# Recognition of a Helicobacter DUF177 protein by a nanobody

The target was a DUF177 domain-containing protein from Helicobacter.

Target sequence: MASKIPFLRAFQVCKNGEKIPFCLQQDSVKFEGFLSYDRSYRDFIKLDARLQGEIELICDLSGEEYLEVLDNEVSFYLSNGKVSLDNEHFEEVVECENGSVDLEEILRGELEMIRCDYHIKTN

Starting nanobody sequence: EVQLLESGGGEVQPGGSLRLSCAASGFTFSSSSMSWYRQAPGKQREWVSEILSDGKTIYAESVKGRFTISRDNAKNTLYLQMSSLRAEDTAVYYCAKPQDNSWWEDDAHWGQGTLVTVKP

Predicted structure:
Amino acid sequence: MASKIPFLRAFQVCKNGEKIPFCLQQDSVKFEGFLSYDRSYRDFIKLDARLQGEIELICDLSGEEYLEVLDNEVSFYLSNGKVSLDNEHFEEVVECENGSVDLEEILRGELEMIRCDYHIKTN
Amino acid sequence: EVQLLESGGGEVQPGGSLRLSCAASGFTFSSSSMSWYRQAPGKQREWVSEILSDGKTIYAESVKGRFTISRDNAKNTLYLQMSSLRAEDTAVYYCAKPQDNSWWEDDAHWGQGTLVTVKP
């Protein structure tokens, strides 16, 4: 069950030029990608991944439950706890709590964001 | 076989101080980084501090300025000096040795922990 990495260890690995690959699956959604370092954002880890599969949504017009196909690329930065507001408008930053990159919690957060958006069943 | 044994936990009033120790054996202590973690009841385990083999120290923001990690390589012992203790510092404290070829927390070697209780 390998889904947590201490933030500072992941940061050191990535800053040395390595990428940390990961592949998680929750229900019908696969979350696959890697952690890396972007020299433009010195104190962050960059996450690049793909969400593939199906997610159960509720149509905001009819209230009907339906399956929606996911095939999304996601990219954002991870910070070690609270982050400065200076760069808020350029890139999305996810704050890692407890000093760890928790990939299962990150996936759970991404899926919840999708479920909480406005959705209308198509086709 | 890696063995880690924490000690020094106890009950203390807010604003008080405690020093935790972790006796280590079964590996070359001076060549390894070492960490402290803590886990409050009902909460996830939280990284607290790390000291590298070259002596560099790193702290979680919540404890920076109040906790000091140190090591005595001659005694194979890791320390955590805690001061200005608060109720939210109440937890079981663990020392940990990372696995050489893994970055995952679950692959680290863990002690059994020592309880720190800060009472109002």
């Amino acid at each position: 069950m390998a889904s947590k990495i201490p933030f500072l260890r992941a940061f050191q690995v990535c800053k040395n030029g390595e990428k940390i690959p990961f592949c998680l699956q929750q229900d019908s959604v696969k979350f696959e990608g890697f952690l890396s370092y972007d020299r433009s954002y010195r104190d962050f880890i960059k996450l690049d991944a793909r969400l593939q599969g199906e997610i159960e949504l509720i149509c905001d017009l009819s209230g009907e439950e339906y399956l929606e196909v996911l095939d999304n690329e996601v990219s954002f930065y991870l910070s070690n706890g609270k982050v400065s507001l200076d760069n808020e408008h350029f890139e999305e930053v996810v704050e890692c709590e407890n000093g760890s990159v928790d990939l299962e919690e990150i996936l759970r957060g991404e899926l919840e964001m999708i479920r909480c958006d406005y959705h209308i069943k198509t086709n | 076989e890696v063995q880690l044994l924490e000690s020094g936990g106890g009950e203390v009033q807010p604003g008080g101080s405690l020093r935790l120790s972790c006796a280590a054996s079964g590996f070359t202590f001076s060549s390894s980084s070492m960490s402290w973690y803590r886990q409050a009841p009902g909460k996830q385990r939280e990284w607290v501090s790390e000291i590298l083999s070259d002596g560099k120290t790193i702290y979680a923001e919540s404890v920076k300025g109040r906790f000091t990690i140190s090591r005595d390589n001659a005694k194979n012992t890791l320390y955590l000096q805690m001061s200005s203790l608060r109720a939210e510092d109440t937890a079981v404290y663990y020392c940990a040795k990372p696995q050489d070829n893994s970055w995952w927390e679950d692959d680290a070697h863990w002690g059994q922990g020592t309880l720190v209780t800060v009472k109002p």

Nothing was measured at the bench; all structures and effects on binding were computed predictions.

## The CDR3 loop and target Ile5

The double substitution N101G/W103L, in the binder's CDR3, was predicted to be strongly affinity-enhancing. Trp103 had rested on target Ile5, Val13, Ile20 and Pro21. Leucine kept all but Pro21, added contact with target Arg9 and hydrogen-bonded to it through its backbone. Arg9 also gained a salt bridge to binder Glu50, while largely losing contact with binder Pro98. Position 101 had no stable partner either way, so leucine seemed the likelier cause, although the substitutions were not separated. This mutant became the working design.

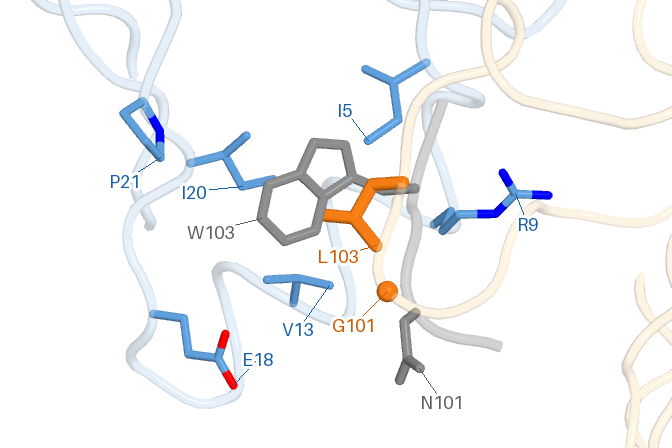
W103L/N101G near target Ile5, Arg9, Val13 and Ile20, with old side chains gray, new ones orange and target residues blue. These views use one predicted model apiece and draw its polar contacts as dashes; only those that persist from model to model count as bonds in the text.

With L103G/D106T, the modelled grip on the target loosened greatly, and no reliable complex emerged. Glycine removed the leucine's hydrophobic side chain. Threonine replaced binder Asp106, which had lain against target Met1 and Ala2 and hydrogen-bonded to the backbone of Ser3 and Lys4. Either loss could have been responsible.

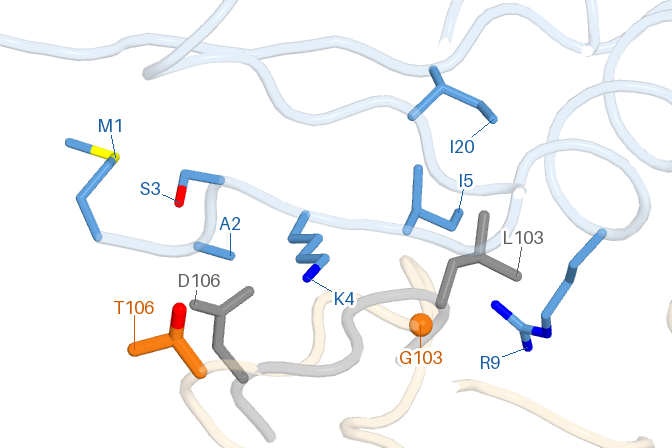
L103G/D106T with target Met1 through Ile5, Arg9 and Ile20.

The P98E/L103F mutant was predicted to engage the target far less strongly than the working design did, and its placement was uncertain. Binder Pro98, in CDR3, had only grazed target Arg9. An acid there might have attracted the arginine, but no benefit showed alongside the bulkier ring at position 103.

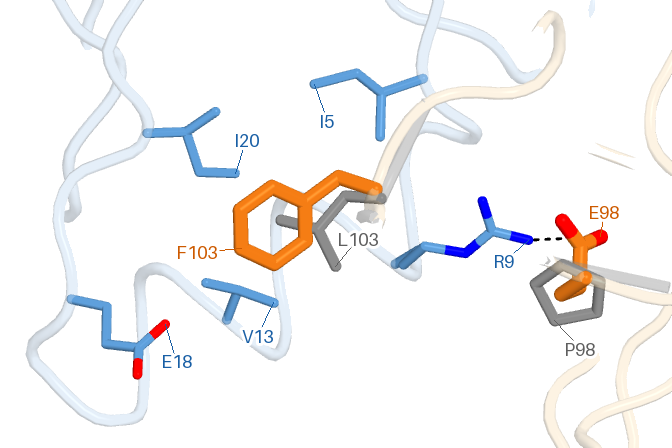
L103F/P98E with target Ile5, Arg9, Val13 and Ile20.

P98W/L103V was computed to be strongly affinity-reducing. The new tryptophan reached target Pro6 and Arg9, but valine, a carbon shorter than leucine, retained only target Ile5. The backbone hydrogen bond between binder framework residue Trp47 and target Asn98 also disappeared. The added contacts apparently did not make up for those lost.

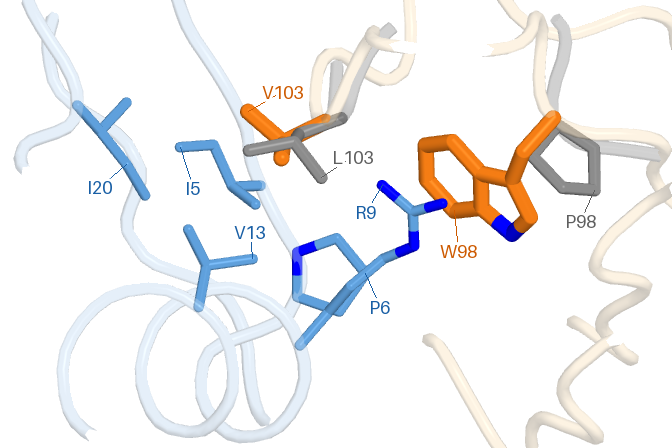
L103V/P98W with target Ile5, Pro6, Arg9, Val13 and Ile20.

## The target's N-terminal strand and neighboring helix

The predicted grip of the E105V mutant loosened sharply, leaving no dependable bound structure. In CDR3, Glu105 had paired backbone to backbone with target Lys4, lain along Lys4, Ile5 and Pro6, and hydrogen-bonded to Ser100. Valine could in principle have kept the backbone pairing, which suggested that glutamate's reach or polar tip mattered.

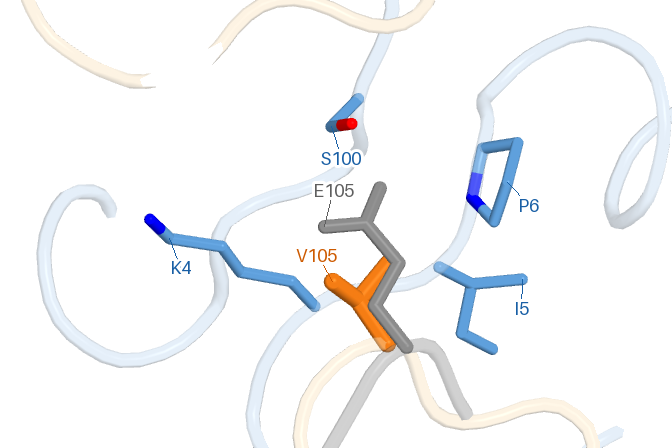
E105V with target Lys4, Ile5, Pro6 and Ser100.

The W104F mutant engaged the target less strongly in the model than the working design did. Binder Trp104 had spanned target Ala2 through Ile5 and reached Ile20, Phe22 and the target's own Leu103. Phenylalanine touched only Ala2, Ser3 and Ile5, and the neighboring binder Leu103 lost its hydrogen bond to target Arg9. The smaller ring seemed unable to fill this hydrophobic site.

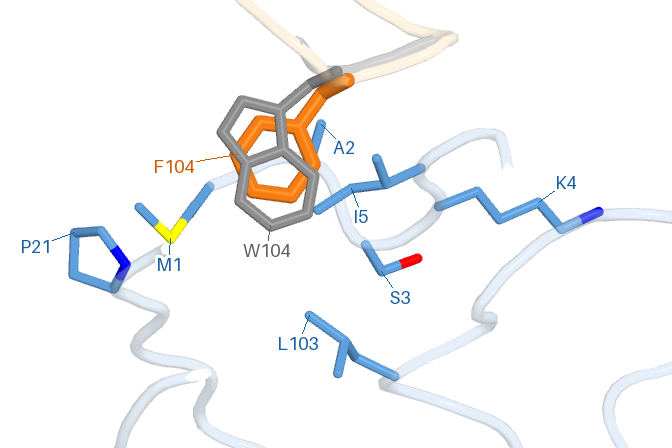
W104F with target Met1 through Ile5, Pro21 and Leu103.

On its own, L103F was predicted to be strongly affinity-reducing. Phenylalanine still met target Ile5, Val13 and Ile20 but lost Arg9, while binder Asp106 lost its hydrogen bonds to the target backbone. The rigid ring may have shifted the loop, disturbing contacts further along it. This substitution could therefore have sufficed to explain the P98E/L103F result.

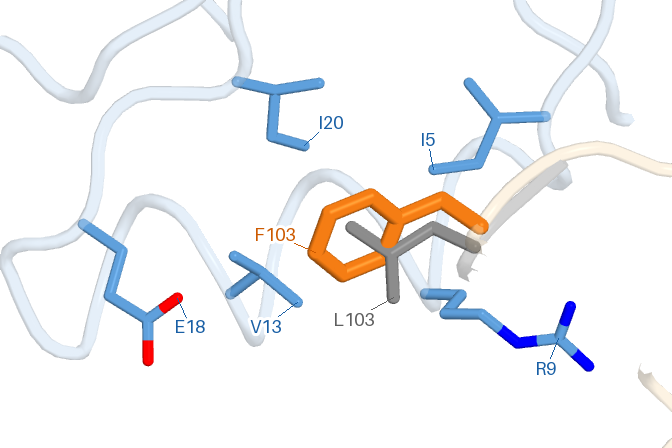
L103F with target Ile5, Arg9, Val13, Glu18 and Ile20.

For D54N/W104F, the computed grip loosened greatly. Phenylalanine again fell short of target Ile20, Phe22 and Leu103. Binder position 54, in CDR2, made no lasting contact as either aspartate or asparagine, so the contacts did not explain why the pair fared worse than W104F alone.

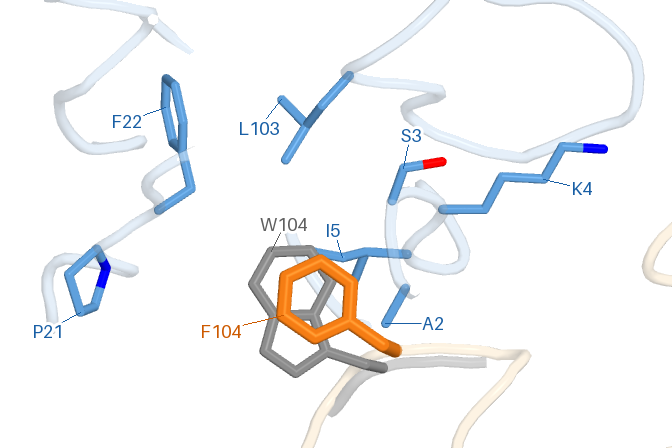
W104F with target Ala2 through Ile5, Pro21, Phe22 and Leu103.

The E50Y mutant was expected to engage the target far less strongly than the working design did, and could not be placed with confidence. Glu50, in CDR2, had formed the salt bridge with Arg9 on the target helix. Tyrosine removed the complementary charge and added bulk, either of which could have unsettled that arginine.

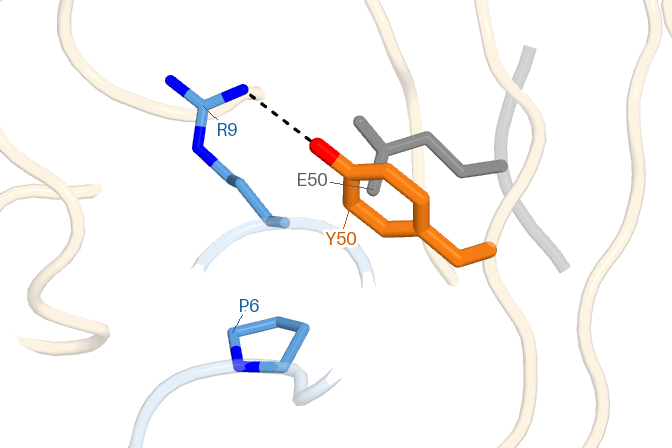
E50Y with target Pro6 and Arg9.

The prediction classed P98Q/W104V as strongly affinity-reducing, with no trustworthy complex. Valine offered little of the surface that tryptophan had spread over the target strand, and replacing proline may have made CDR3 more flexible. Their separate effects were unresolved.

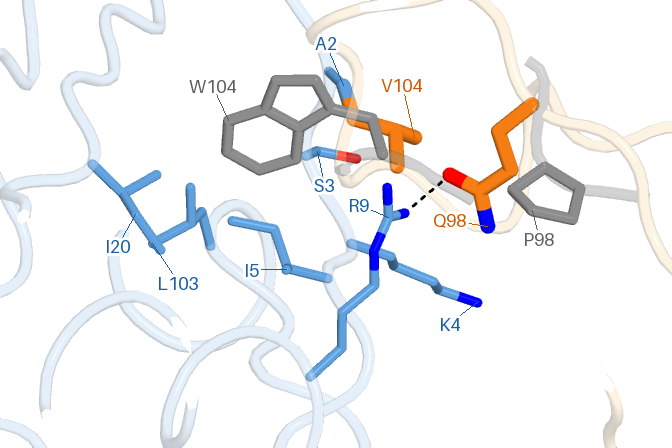
W104V/P98Q with target Ala2 through Ile5, Arg9, Ile20 and Leu103.

With W104L alone, the modelled grip loosened drastically, and the binder found no settled position. Leucine preserved hydrophobic character but lacked the broad, flat indole that had reached from target Ala2 to Phe22. Together with the milder loss for phenylalanine alone, this pointed to a need for a large aromatic side chain.

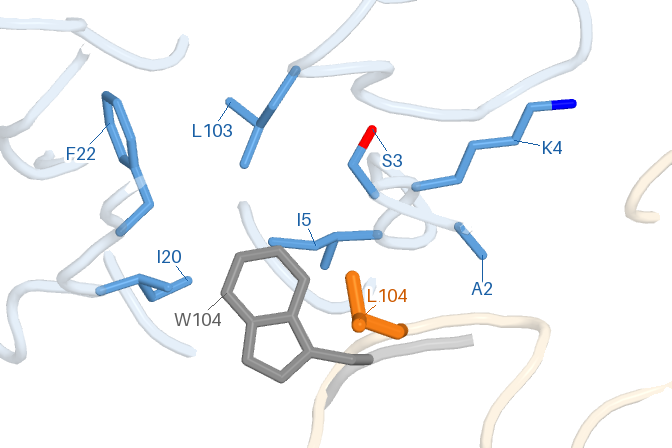
W104L with target Ala2 through Ile5, Ile20, Phe22 and Leu103.

## The target's N-terminus and the patch around Val13

The D106F mutant was predicted to engage the target much less strongly than the working design did, and gave no clear binding mode. Aspartate had hydrogen-bonded to the backbone of target Ser3 and Lys4. A phenyl ring could not do so, and probably left those polar groups without a partner.

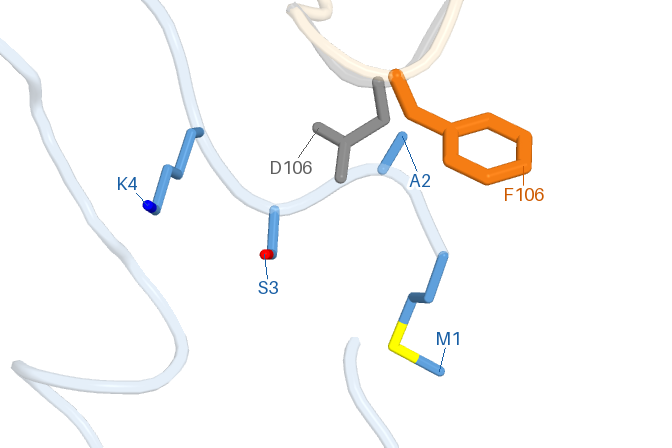
D106F with target Met1, Ala2, Ser3 and Lys4.

L103D was computed to be strongly affinity-reducing, and its bound geometry was undetermined. Although target Arg9 lay nearby, the binder's leucine had sat among target Ile5, Val13 and Ile20. Stripping water from a carboxylate in such surroundings probably cost more than the arginine could repay.

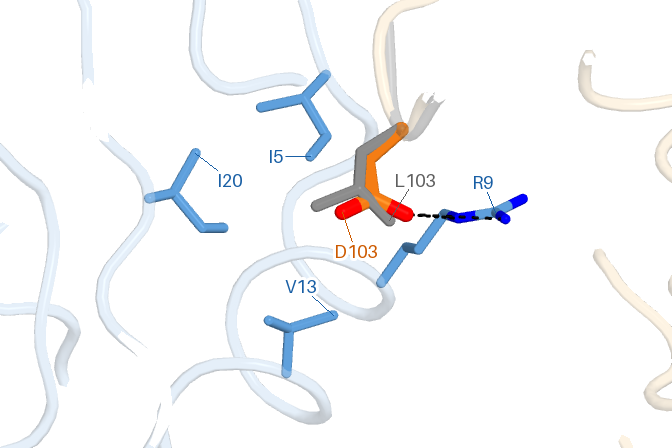
L103D with target Ile5, Arg9, Val13 and Ile20.

The predicted grip of the L103H mutant loosened. Histidine kept target Ile5, Val13 and the hydrogen bond to Arg9, but lost Ile20, and binder Asp106 let go of target Lys4. Retaining the Arg9 bond may have helped it fare better than phenylalanine, though the polar ring covered the patch less fully than leucine.

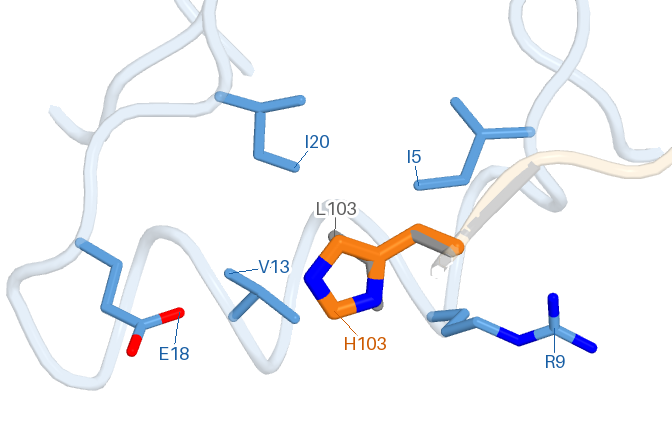
L103H with target Ile5, Arg9, Val13, Glu18 and Ile20.

In the model, the L103Y/D106N mutant engaged the target less strongly than the working design did. Tyrosine kept the hydrophobic partners, lost target Arg9 and formed a hydrogen bond to Glu18. Asparagine bonded to the backbone of target Met1 instead of Ser3 and Lys4. The Glu18 bond, unavailable to phenylalanine, may have softened the loss, but tyrosine was not tested alone.

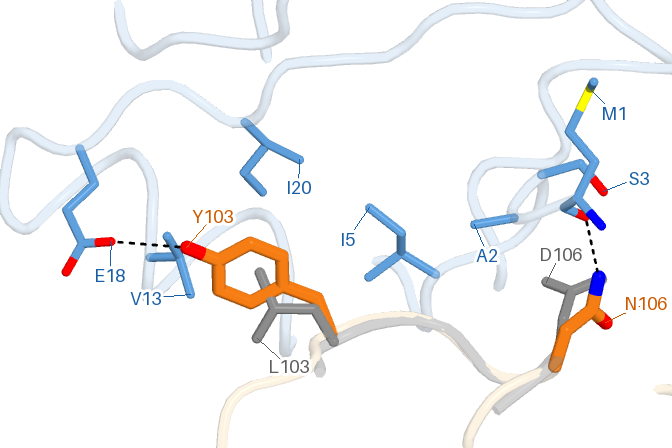
L103Y/D106N with target Met1 through Ser3, Ile5, Val13, Glu18 and Ile20.

## CDR2 and the edges of the interface

Y59R/D106E, made on a working design that still carried only N101G/W103L, was predicted to be affinity-enhancing. Glutamate preserved aspartate's charge and its bonds to the target backbone, extended the packing to Ser3 and Lys4, and added a hydrogen bond to Ser3, plausibly through its longer reach. In CDR2, Arg59 brushed target Leu8, where tyrosine had made no persistent contact. Neither substitution was isolated, and both were carried forward.

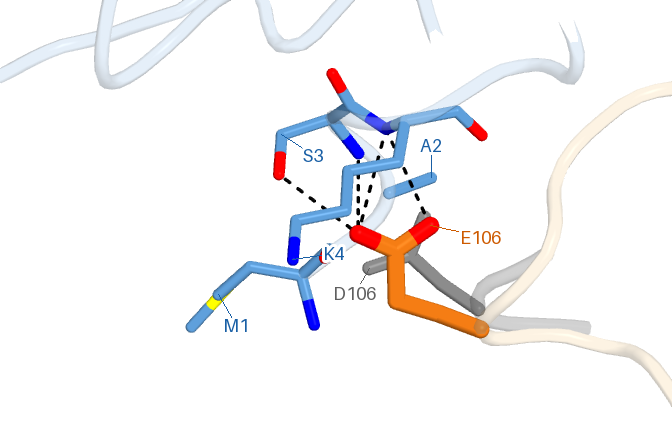
D106E with target Met1, Ala2, Ser3 and Lys4.

With L52Y added to that working design, the computed grip tightened. Leu52, in CDR2, had lacked a steady partner, whereas tyrosine just reached target Arg9 and Gln12. The longer, polar-tipped side chain may have suited this face of the helix, but such faint contact did not fully explain the gain. The substitution was kept.

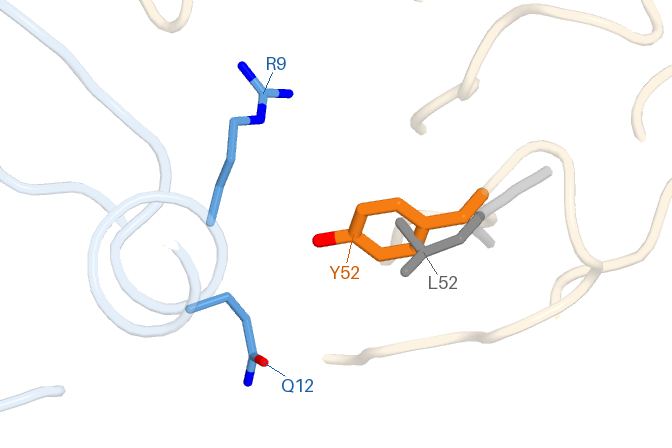
L52Y with target Arg9 and Gln12.

## The interface as a whole

The best design carried L52Y/Y59R/N101G/W103L/D106E and was predicted to bind far more strongly than the starting nanobody, with a confidently modelled interface.

Final sequence: EVQLLESGGGEVQPGGSLRLSCAASGFTFSSSSMSWYRQAPGKQREWVSEIYSDGKTIRAESVKGRFTISRDNAKNTLYLQMSSLRAEDTAVYYCAKPQDGSLWEEDAHWGQGTLVTVKP

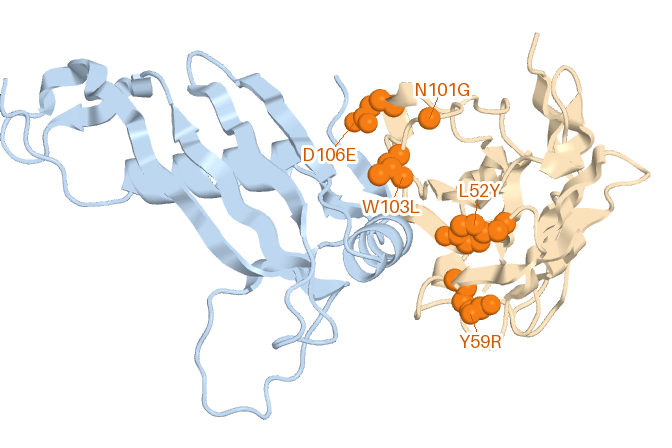
The final complex, with the target pale blue, the binder pale orange and the side chains that differ from the start as orange spheres.

The predictions favored an interface carried by binder positions 103 to 106. Leucine at 103 best suited the patch formed by target Ile5, Val13 and Ile20, and tryptophan at 104 reached from the N-terminal strand to target Phe22 and Leu103. Glutamate at 105 lay along that strand, while an acid at 106, glutamate in the best design, held the backbone of target Ser3 and Lys4.

Outside CDR3, the models favored binder Glu50 opposite target Arg9, with tyrosine at 52 nearby. Binder Glu46, Trp47, Lys56 and Ile58 made further contacts around target Leu8, Gln12 and Asn98, but were never varied. The predictions argued against aromatic, acidic or probably undersized side chains at 103, smaller replacements for tryptophan at 104, and hydrophobic or aromatic residues in place of the acids at 50, 105 and 106.